Student: A phenylalanine on a helix, next to an exposed strand edge, marks this site on the plant transcription factor Pcc1.

The target sequence is MASTTPHDQPQWEFSCDMELDFGSEEHASIVYAALAVDKELQPDKVKRGMTVSDGKLSVHFEATEARFLRASFSAFVDVLTLATKTIEQFGQEMKL

The starting nanobody is EVQVVESGGGLVQPGGSLRLSCAASGFASGSSLKSVGWYRQAPGNQHERVAIILRRILRVYPDSVKGRFTISRDNAKNTGYLQMNSLKSEDTAVYYCATTDGDGFSPDFKYWGQGTQVTVSS

Co-folded model of the target and the binder:
Amino acid sequence: MASTTPHDQPQWEFSCDMELDFGSEEHASIVYAALAVDKELQPDKVKRGMTVSDGKLSVHFEATEARFLRASFSAFVDVLTLATKTIEQFGQEMKL
Amino acid sequence: EVQVVESGGGLVQPGGSLRLSCAASGFASGSSLKSVGWYRQAPGNQHERVAIILRRILRVYPDSVKGRFTISRDNAKNTGYLQMNSLKSEDTAVYYCATTDGDGFSPDFKYWGQGTQVTVSS
């Protein structure tokens, strides 16, 4: 018999909201696709939601501990950096 | 030497709005403002990050100000802004602008202002 109590569930105490404004739905979608490849490996410790609209990418992170939030943010920034450089390299001007 | 000057603070009623400005100057030739952060500190509390904008793309907000505060910057003027709407008494603090001319997406800011007081009286 599976038993769950409220006191045993993870506390999602650490969170942040991010908005990335690319000024282009195409660029936002390319970056979204690049970020979506990074599946969350510890879903009981970090949750990520992402949506694309109006040339913007909206991202929300929740984590059970600050260290997981920091690690997820750092990985996100690494992918963001690579994706934006890739877009610039293949002939689409991105005003950064 | 890089200088950072905040302005726009003051006294406002709950539910009101303020727009803070952060003017940065003195960057080396060929360098300019790249990223801006706004931090606040109320008496007896630690510094709280309330908004950052990294380069021109990535804006990050904690839940405490989500939907109420908007950070922006003007590349041509080396100026950052914080639009604060729906202000609450809990937002009363000294607000500090932090800046960098580093071109990564790191919130490691180099240059800090002296702060501007925001008071939300109820």

Numbering each chain sequentially, without an antibody scheme, how do they meet?

Tutor: Every structure and binding effect here is computed, not measured. The binder's CDR2 pairs with the target strand through backbone hydrogen bonds to Asp17, Glu19 and Asp21. Its side chains also reach the target helix bearing that phenylalanine, Phe73, and CDR3 rests farther along the helix. This design is our first template, replaced whenever a mutant does better.

Student: The binder's Leu58 nestles among target Met18, Leu20, Phe73 and Leu80. What does p.Leu58Asn do?

Tutor: Predicted affinity falls sharply, and no reliable binding arrangement emerges. Asparagine is similar in size, but its amide probably gives up water without finding hydrogen-bond partners in this oily pocket.

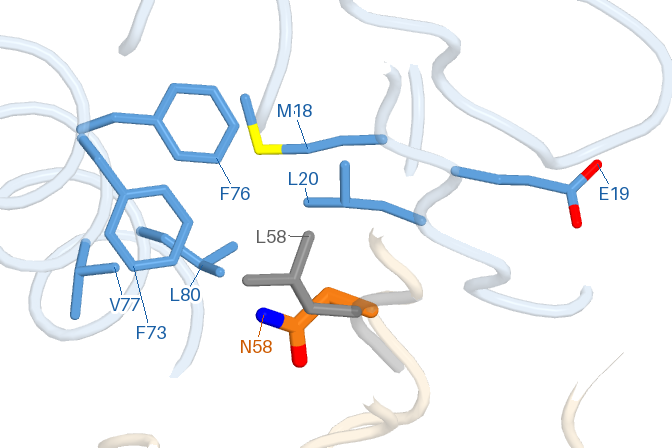
The change p.Leu58Asn, with the old side chain gray, the new one orange, and target residues including Met18, Leu20, Phe73 and Leu80 blue. Each close-up shows one of several predicted models, with close polar atoms joined by dashes; only those that persist from model to model count as bonds in the text.

Student: And p.Tyr61Glu/p.Phe105Leu? The tyrosine's backbone bonds to target Asp17, while the CDR3 phenylalanine covers target Val77, Leu80 and Thr81.

Tutor: There is a large fall in predicted affinity, with no dependable complex. Glutamate may repel Asp17, and leucine may cover less helix, but their effects cannot be separated.

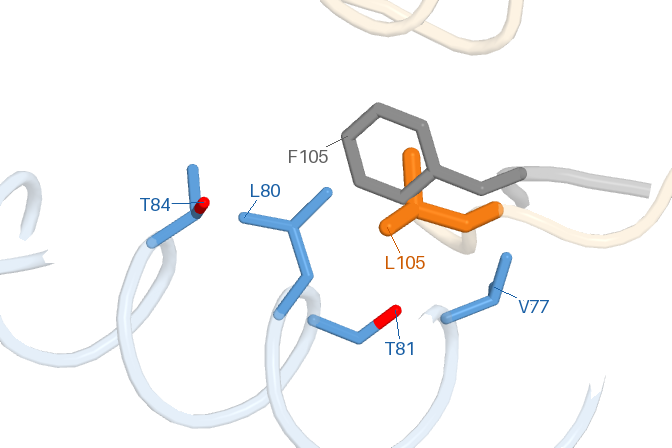
The change p.Phe105Leu beside target Val77, Leu80, Thr81 and Thr84.

Student: What about p.Ala28Ser, at a CDR1 position without lasting target contact?

Tutor: Predicted affinity holds about level, so the template stays. Serine also makes no lasting contact, which may explain the tolerance, although binder Arg56 stops leaning on target Lys95.

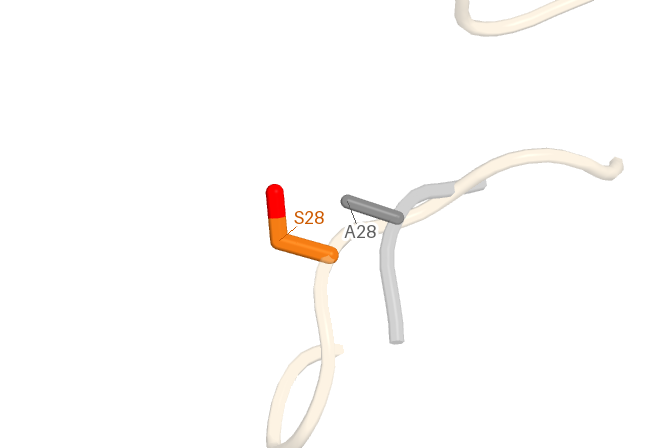
The change p.Ala28Ser, with no target residue near enough to draw.

Student: In the template, Arg56 lies against target Lys95 and Leu96 and hydrogen-bonds to the Lys95 backbone. How does p.Arg56Gln fare?

Tutor: Predicted affinity falls steeply, and the binder's placement becomes uncertain. Shorter, neutral glutamine may hold the end of the target chain less well.

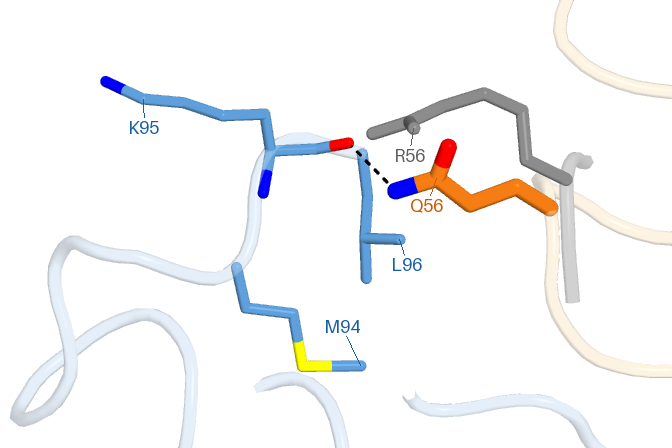
The change p.Arg56Gln near target Met94, Lys95 and Leu96.

Student: What does p.Leu58Ile do in the pocket lined by target Met18, Leu20, Phe73 and Leu80?

Tutor: It brings a large fall in predicted affinity and no convincing fit. Isoleucine is just as oily but branches closer to the backbone. Taken with asparagine, this suggests that the pocket selects for shape as well as hydrophobicity.

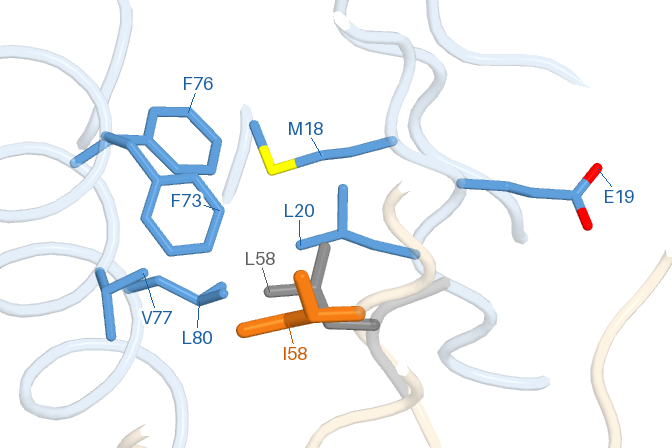
The change p.Leu58Ile among target Met18, Leu20, Phe73 and Leu80.

Student: Consider p.Arg56Gly/p.Arg59Glu. The first arginine meets target Lys95 and Leu96, and the second pairs its backbone with target Glu19.

Tutor: Predicted affinity falls a long way, leaving no trustworthy structure. Glycine removes the side chain at the target's tail, while glutamate brings negative charge toward an acidic strand. Either could be responsible.

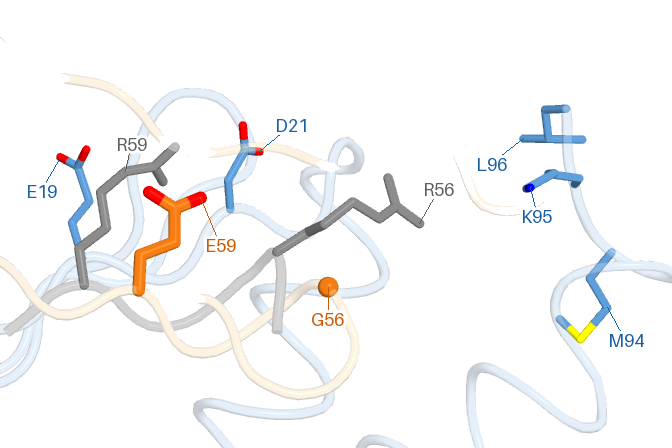
The changes p.Arg56Gly/p.Arg59Glu with target Glu19, Asp21, Lys95 and Leu96.

Student: The binder's Pro107, in CDR3, has no persistent partner. What follows from p.Pro107Leu?

Tutor: Predicted affinity rises, and this mutant becomes the template. Leucine reaches target Phe73, and binder Arg55 gains contact with target Leu96. Covering more of the aromatic ring probably helps, as might releasing proline's constraint on the loop.

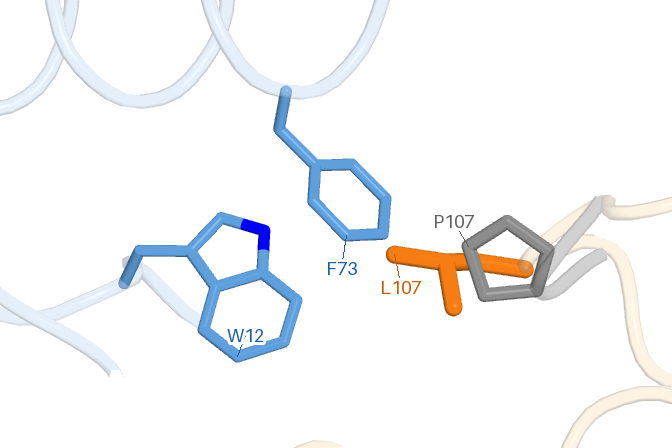
The change p.Pro107Leu beside target Trp12 and Phe73.

Student: What about p.Arg59Phe, where the binder's backbone bonds to target Glu19?

Tutor: On this template, predicted affinity falls heavily, with no settled placement. The contacts do not explain it, since phenylalanine can make the same backbone bond.

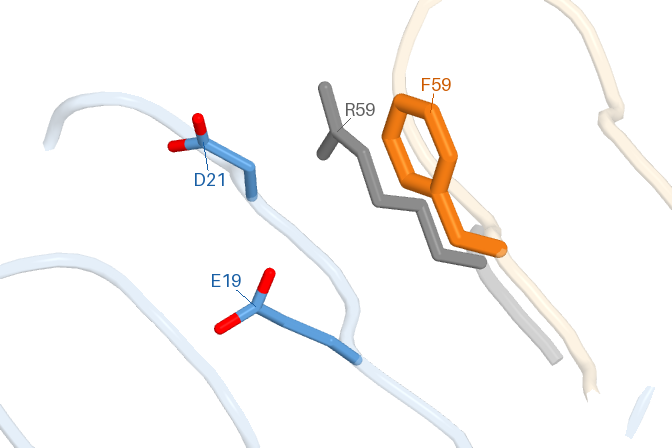
The change p.Arg59Phe opposite target Glu19 and Asp21.

Student: Binder Leu107 now touches target Phe73. What happens with p.Leu107Trp?

Tutor: Predicted affinity falls, so leucine stays. Tryptophan touches target Trp12 as well as Phe73, but binder Val60 loses its own contact with Phe73. The bulky double ring may gain surface at the expense of existing packing.

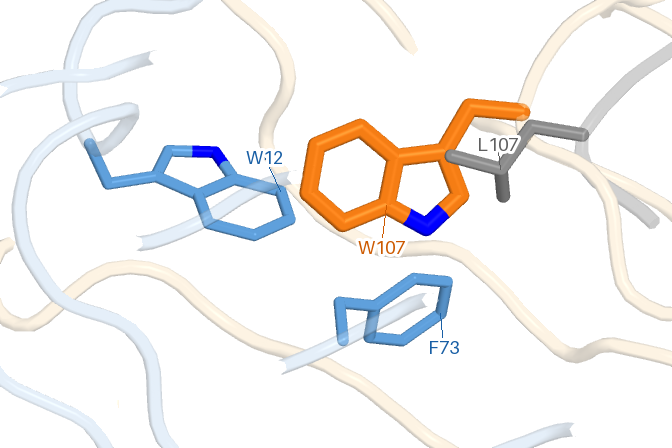
The change p.Leu107Trp beside target Trp12 and Phe73.

Student: Next door in CDR3, Asp108 makes no sustained target contact. And p.Asp108Glu?

Tutor: The fall in predicted affinity is large, and the complex is unresolved. No interface contact accounts for this; perhaps the longer side chain disturbs the loop's shape.

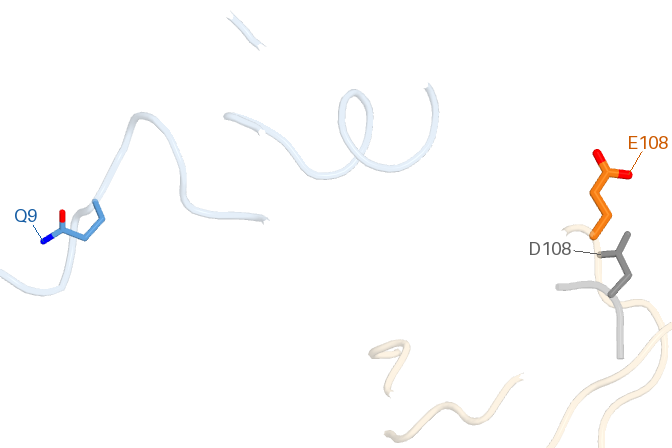
The change p.Asp108Glu near target Gln9.

Student: Take p.Arg55Trp/p.Phe109His. The CDR2 arginine forms a salt bridge with target Glu88 and touches Leu96, while the CDR3 phenylalanine has no regular target partner.

Tutor: Predicted affinity falls sharply, without a credible binding mode. Tryptophan may crowd the helix, or histidine may weaken the loop's internal packing.

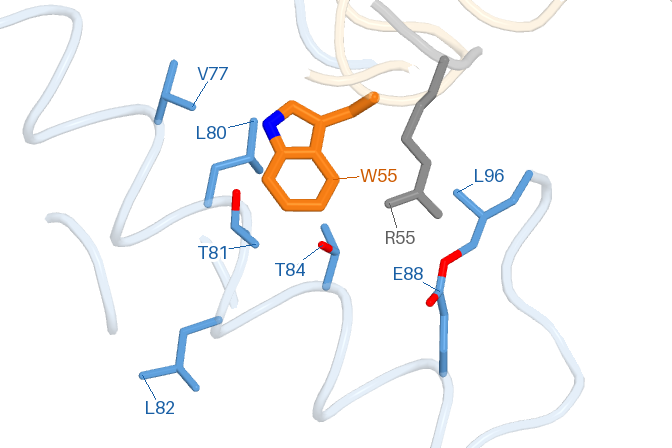
The change p.Arg55Trp near target Thr81, Thr84, Glu88 and Leu96.

Student: Binder Ile57 contacts target Leu20, Phe22, Met94 and Leu96, and its backbone pairs with Asp21. What does p.Ile57Asn give?

Tutor: A steep fall in predicted affinity, with no reliable docking. The backbone bond remains chemically possible, so the likelier problem is a polar amide among nonpolar neighbors.

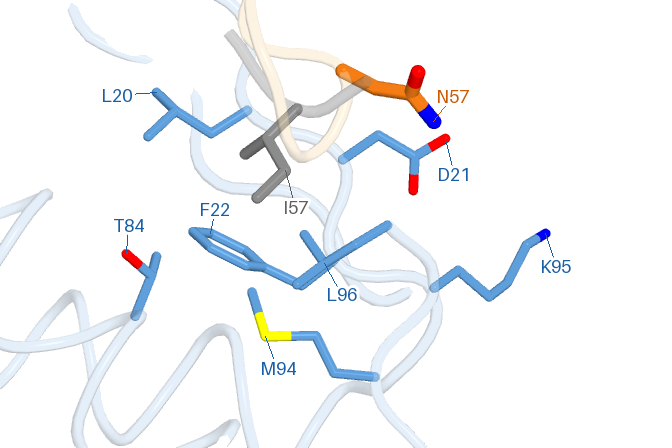
The change p.Ile57Asn among target Leu20, Asp21, Phe22, Met94 and Leu96.

Student: How about p.Arg55Asn/p.Leu107Tyr? That replaces the arginine meeting target Glu88 and Leu96, and the leucine on target Phe73.

Tutor: Predicted affinity rises, and both changes enter the template. Asparagine keeps the Leu96 contact without the salt bridge, and tyrosine lies against Phe73. A single aromatic ring may fit there better than tryptophan's pair, but neither change can be credited alone.

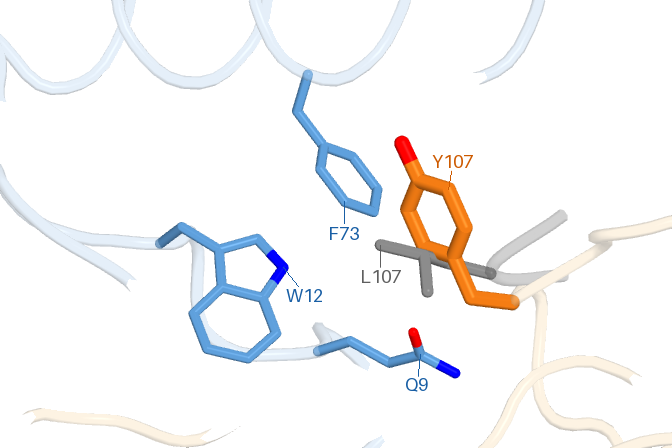
The change p.Leu107Tyr with target Gln9, Trp12 and Phe73.

Student: And p.Ile57Lys/p.Phe109Leu? The isoleucine now touches target Leu20, Phe22 and Leu96 and still pairs with Asp21; the phenylalanine has no stable target contact.

Tutor: Predicted affinity falls far below the template's, and no clear complex forms in the model. A charge beside Phe22 is plausibly costly, echoing the polar asparagine, though the CDR3 change may contribute.

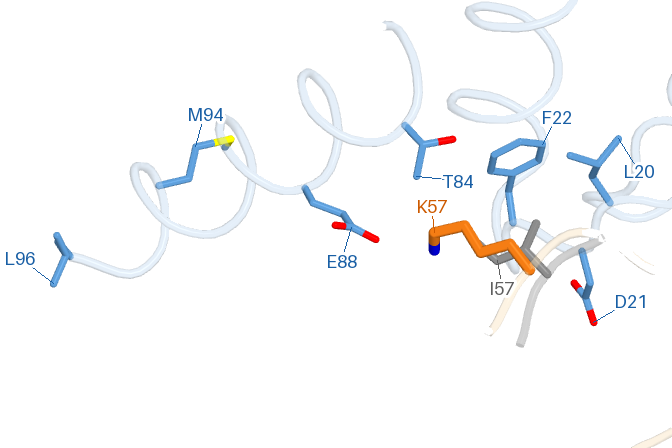
The change p.Ile57Lys near target Leu20, Phe22, Glu88 and Leu96.

Student: Binder Phe105 currently rests on target Leu80, Thr81 and Thr84. What comes of p.Phe105Thr?

Tutor: Predicted affinity falls greatly, and the binder's position is in doubt. Small, partly polar threonine probably cannot cover the stretch of helix that the flat ring spans.

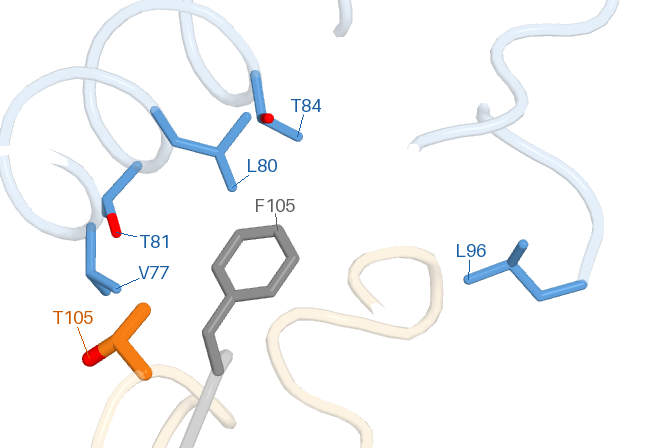
The change p.Phe105Thr beside target Val77, Leu80, Thr81 and Thr84.

Student: Binder Arg59 still pairs with target Glu19 through its backbone. What about p.Arg59Gly?

Tutor: Predicted affinity falls markedly, by a wide margin. The binder sits differently, with the glycine only grazing target Leu96. Glycine's flexibility likely destabilizes the extended strand needed for pairing.

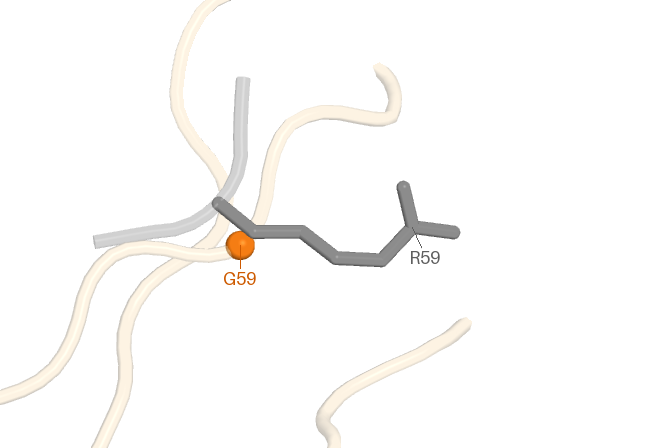
The change p.Arg59Gly, with no target residue near enough to draw.

Student: And p.Arg59Phe on the present template, starting from that same bond to target Glu19?

Tutor: This time predicted affinity rises, making it the new template. The backbone bond persists, and the framework gains contacts: binder His47 touches target Pro10 and pairs its backbone with Gln11, while binder Arg49 forms a salt bridge with target Glu13. Binder Leu58 loses touch with target Phe73.

Phenylalanine suits strands, but that cannot explain the reversal. Its effect apparently depends on binder positions 55 and 107, the only differences from the earlier mutant.

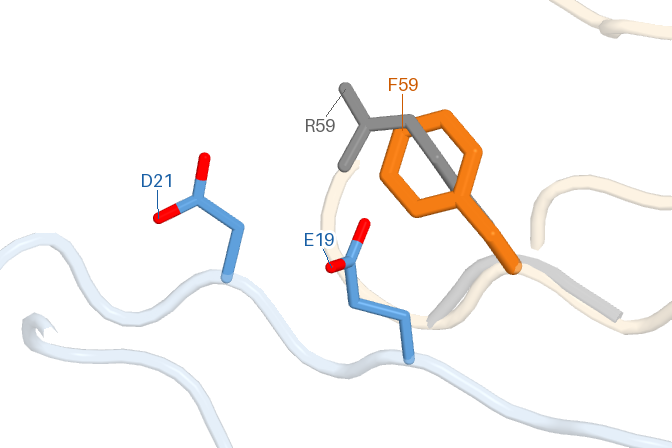
The change p.Arg59Phe alongside target Glu19 and Asp21.

Student: What of p.Thr100Asp/p.Tyr107Leu in CDR3? The threonine has no lasting target contact, and the tyrosine now meets target Phe73 and Val77.

Tutor: Predicted affinity falls steeply, with no dependable arrangement. Leucine served in an earlier template, so suspicion leans toward the new charge at the loop's base, but losing the ring may matter too.

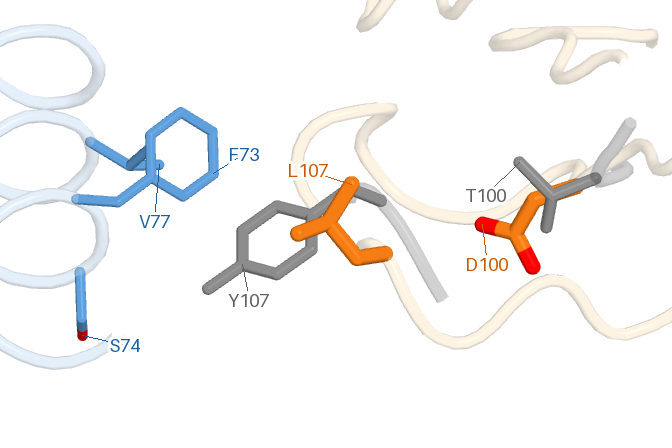
The changes p.Thr100Asp/p.Tyr107Leu with target Phe73, Ser74 and Val77.

Student: How does p.Ile57His/p.Val60His fare? The isoleucine pairs with target Asp21 and touches Phe22, and the CDR2 valine sits against target Cys16, Met18 and Phe73.

Tutor: It causes a large fall in predicted affinity, and the binder cannot be placed reliably. Histidines are bulkier and more polar, so either may spoil the nonpolar packing along the strand.

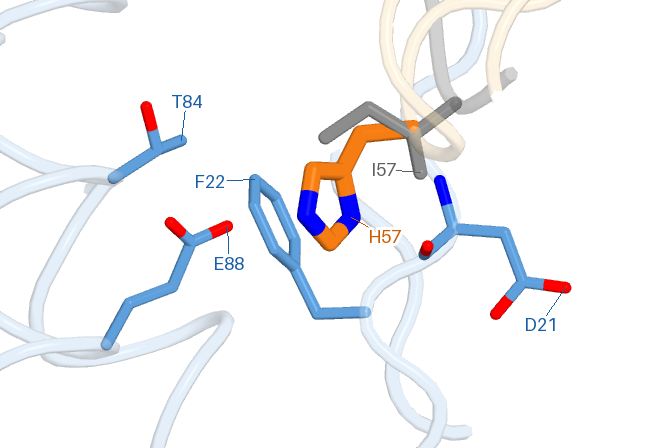
The change p.Ile57His near target Asp21, Phe22, Thr84 and Glu88.

Student: Which design comes out best overall?

Tutor: The one carrying p.Arg55Asn/p.Arg59Phe/p.Pro107Tyr. Its predicted affinity is far above the start's, though confidence in the modelled interface is only moderate.

Its sequence is EVQVVESGGGLVQPGGSLRLSCAASGFASGSSLKSVGWYRQAPGNQHERVAIILNRILFVYPDSVKGRFTISRDNAKNTGYLQMNSLKSEDTAVYYCATTDGDGFSYDFKYWGQGTQVTVSS

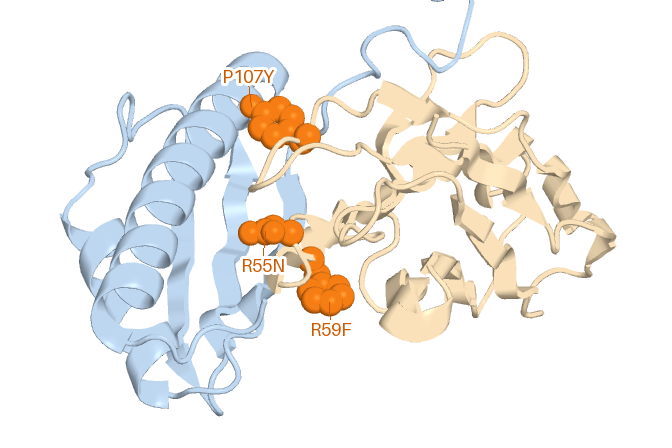
The whole final complex, with the target pale blue, the binder pale orange, and the side chains of p.Arg55Asn/p.Arg59Phe/p.Pro107Tyr as orange spheres.

Student: So what does this target want from a binder?

Tutor: The predictions favor a CDR2 strand whose backbone at positions 57, 59 and 61 pairs with target Asp21, Glu19 and Asp17. Nonpolar binder side chains support it: Ile57 against target Phe22, Leu58 among target Met18, Leu20, Phe76 and Leu80, and Val60 against target Cys16, Met18 and Phe73. Binder Arg56 is favored at the target's tail, and Phe59 only in the background containing Asn55 and Tyr107.

In CDR3, they favor broad side chains over the helix, with Phe105 on target Leu80, Thr81 and Thr84, and Tyr107 on target Phe73 and Val77. The framework adds His47 and Arg49 along the target's N-terminal loop and a salt bridge from Lys66 to target Asp17, though no mutant tests these directly.

They disfavor polar residues at binder positions 57 and 58, altered branching at 58, glycine at 59, a small side chain at 105 and tryptophan at 107. They also advise care with CDR3 residues such as Asp108, where even a conservative change without steady target contact can sharply lower predicted affinity.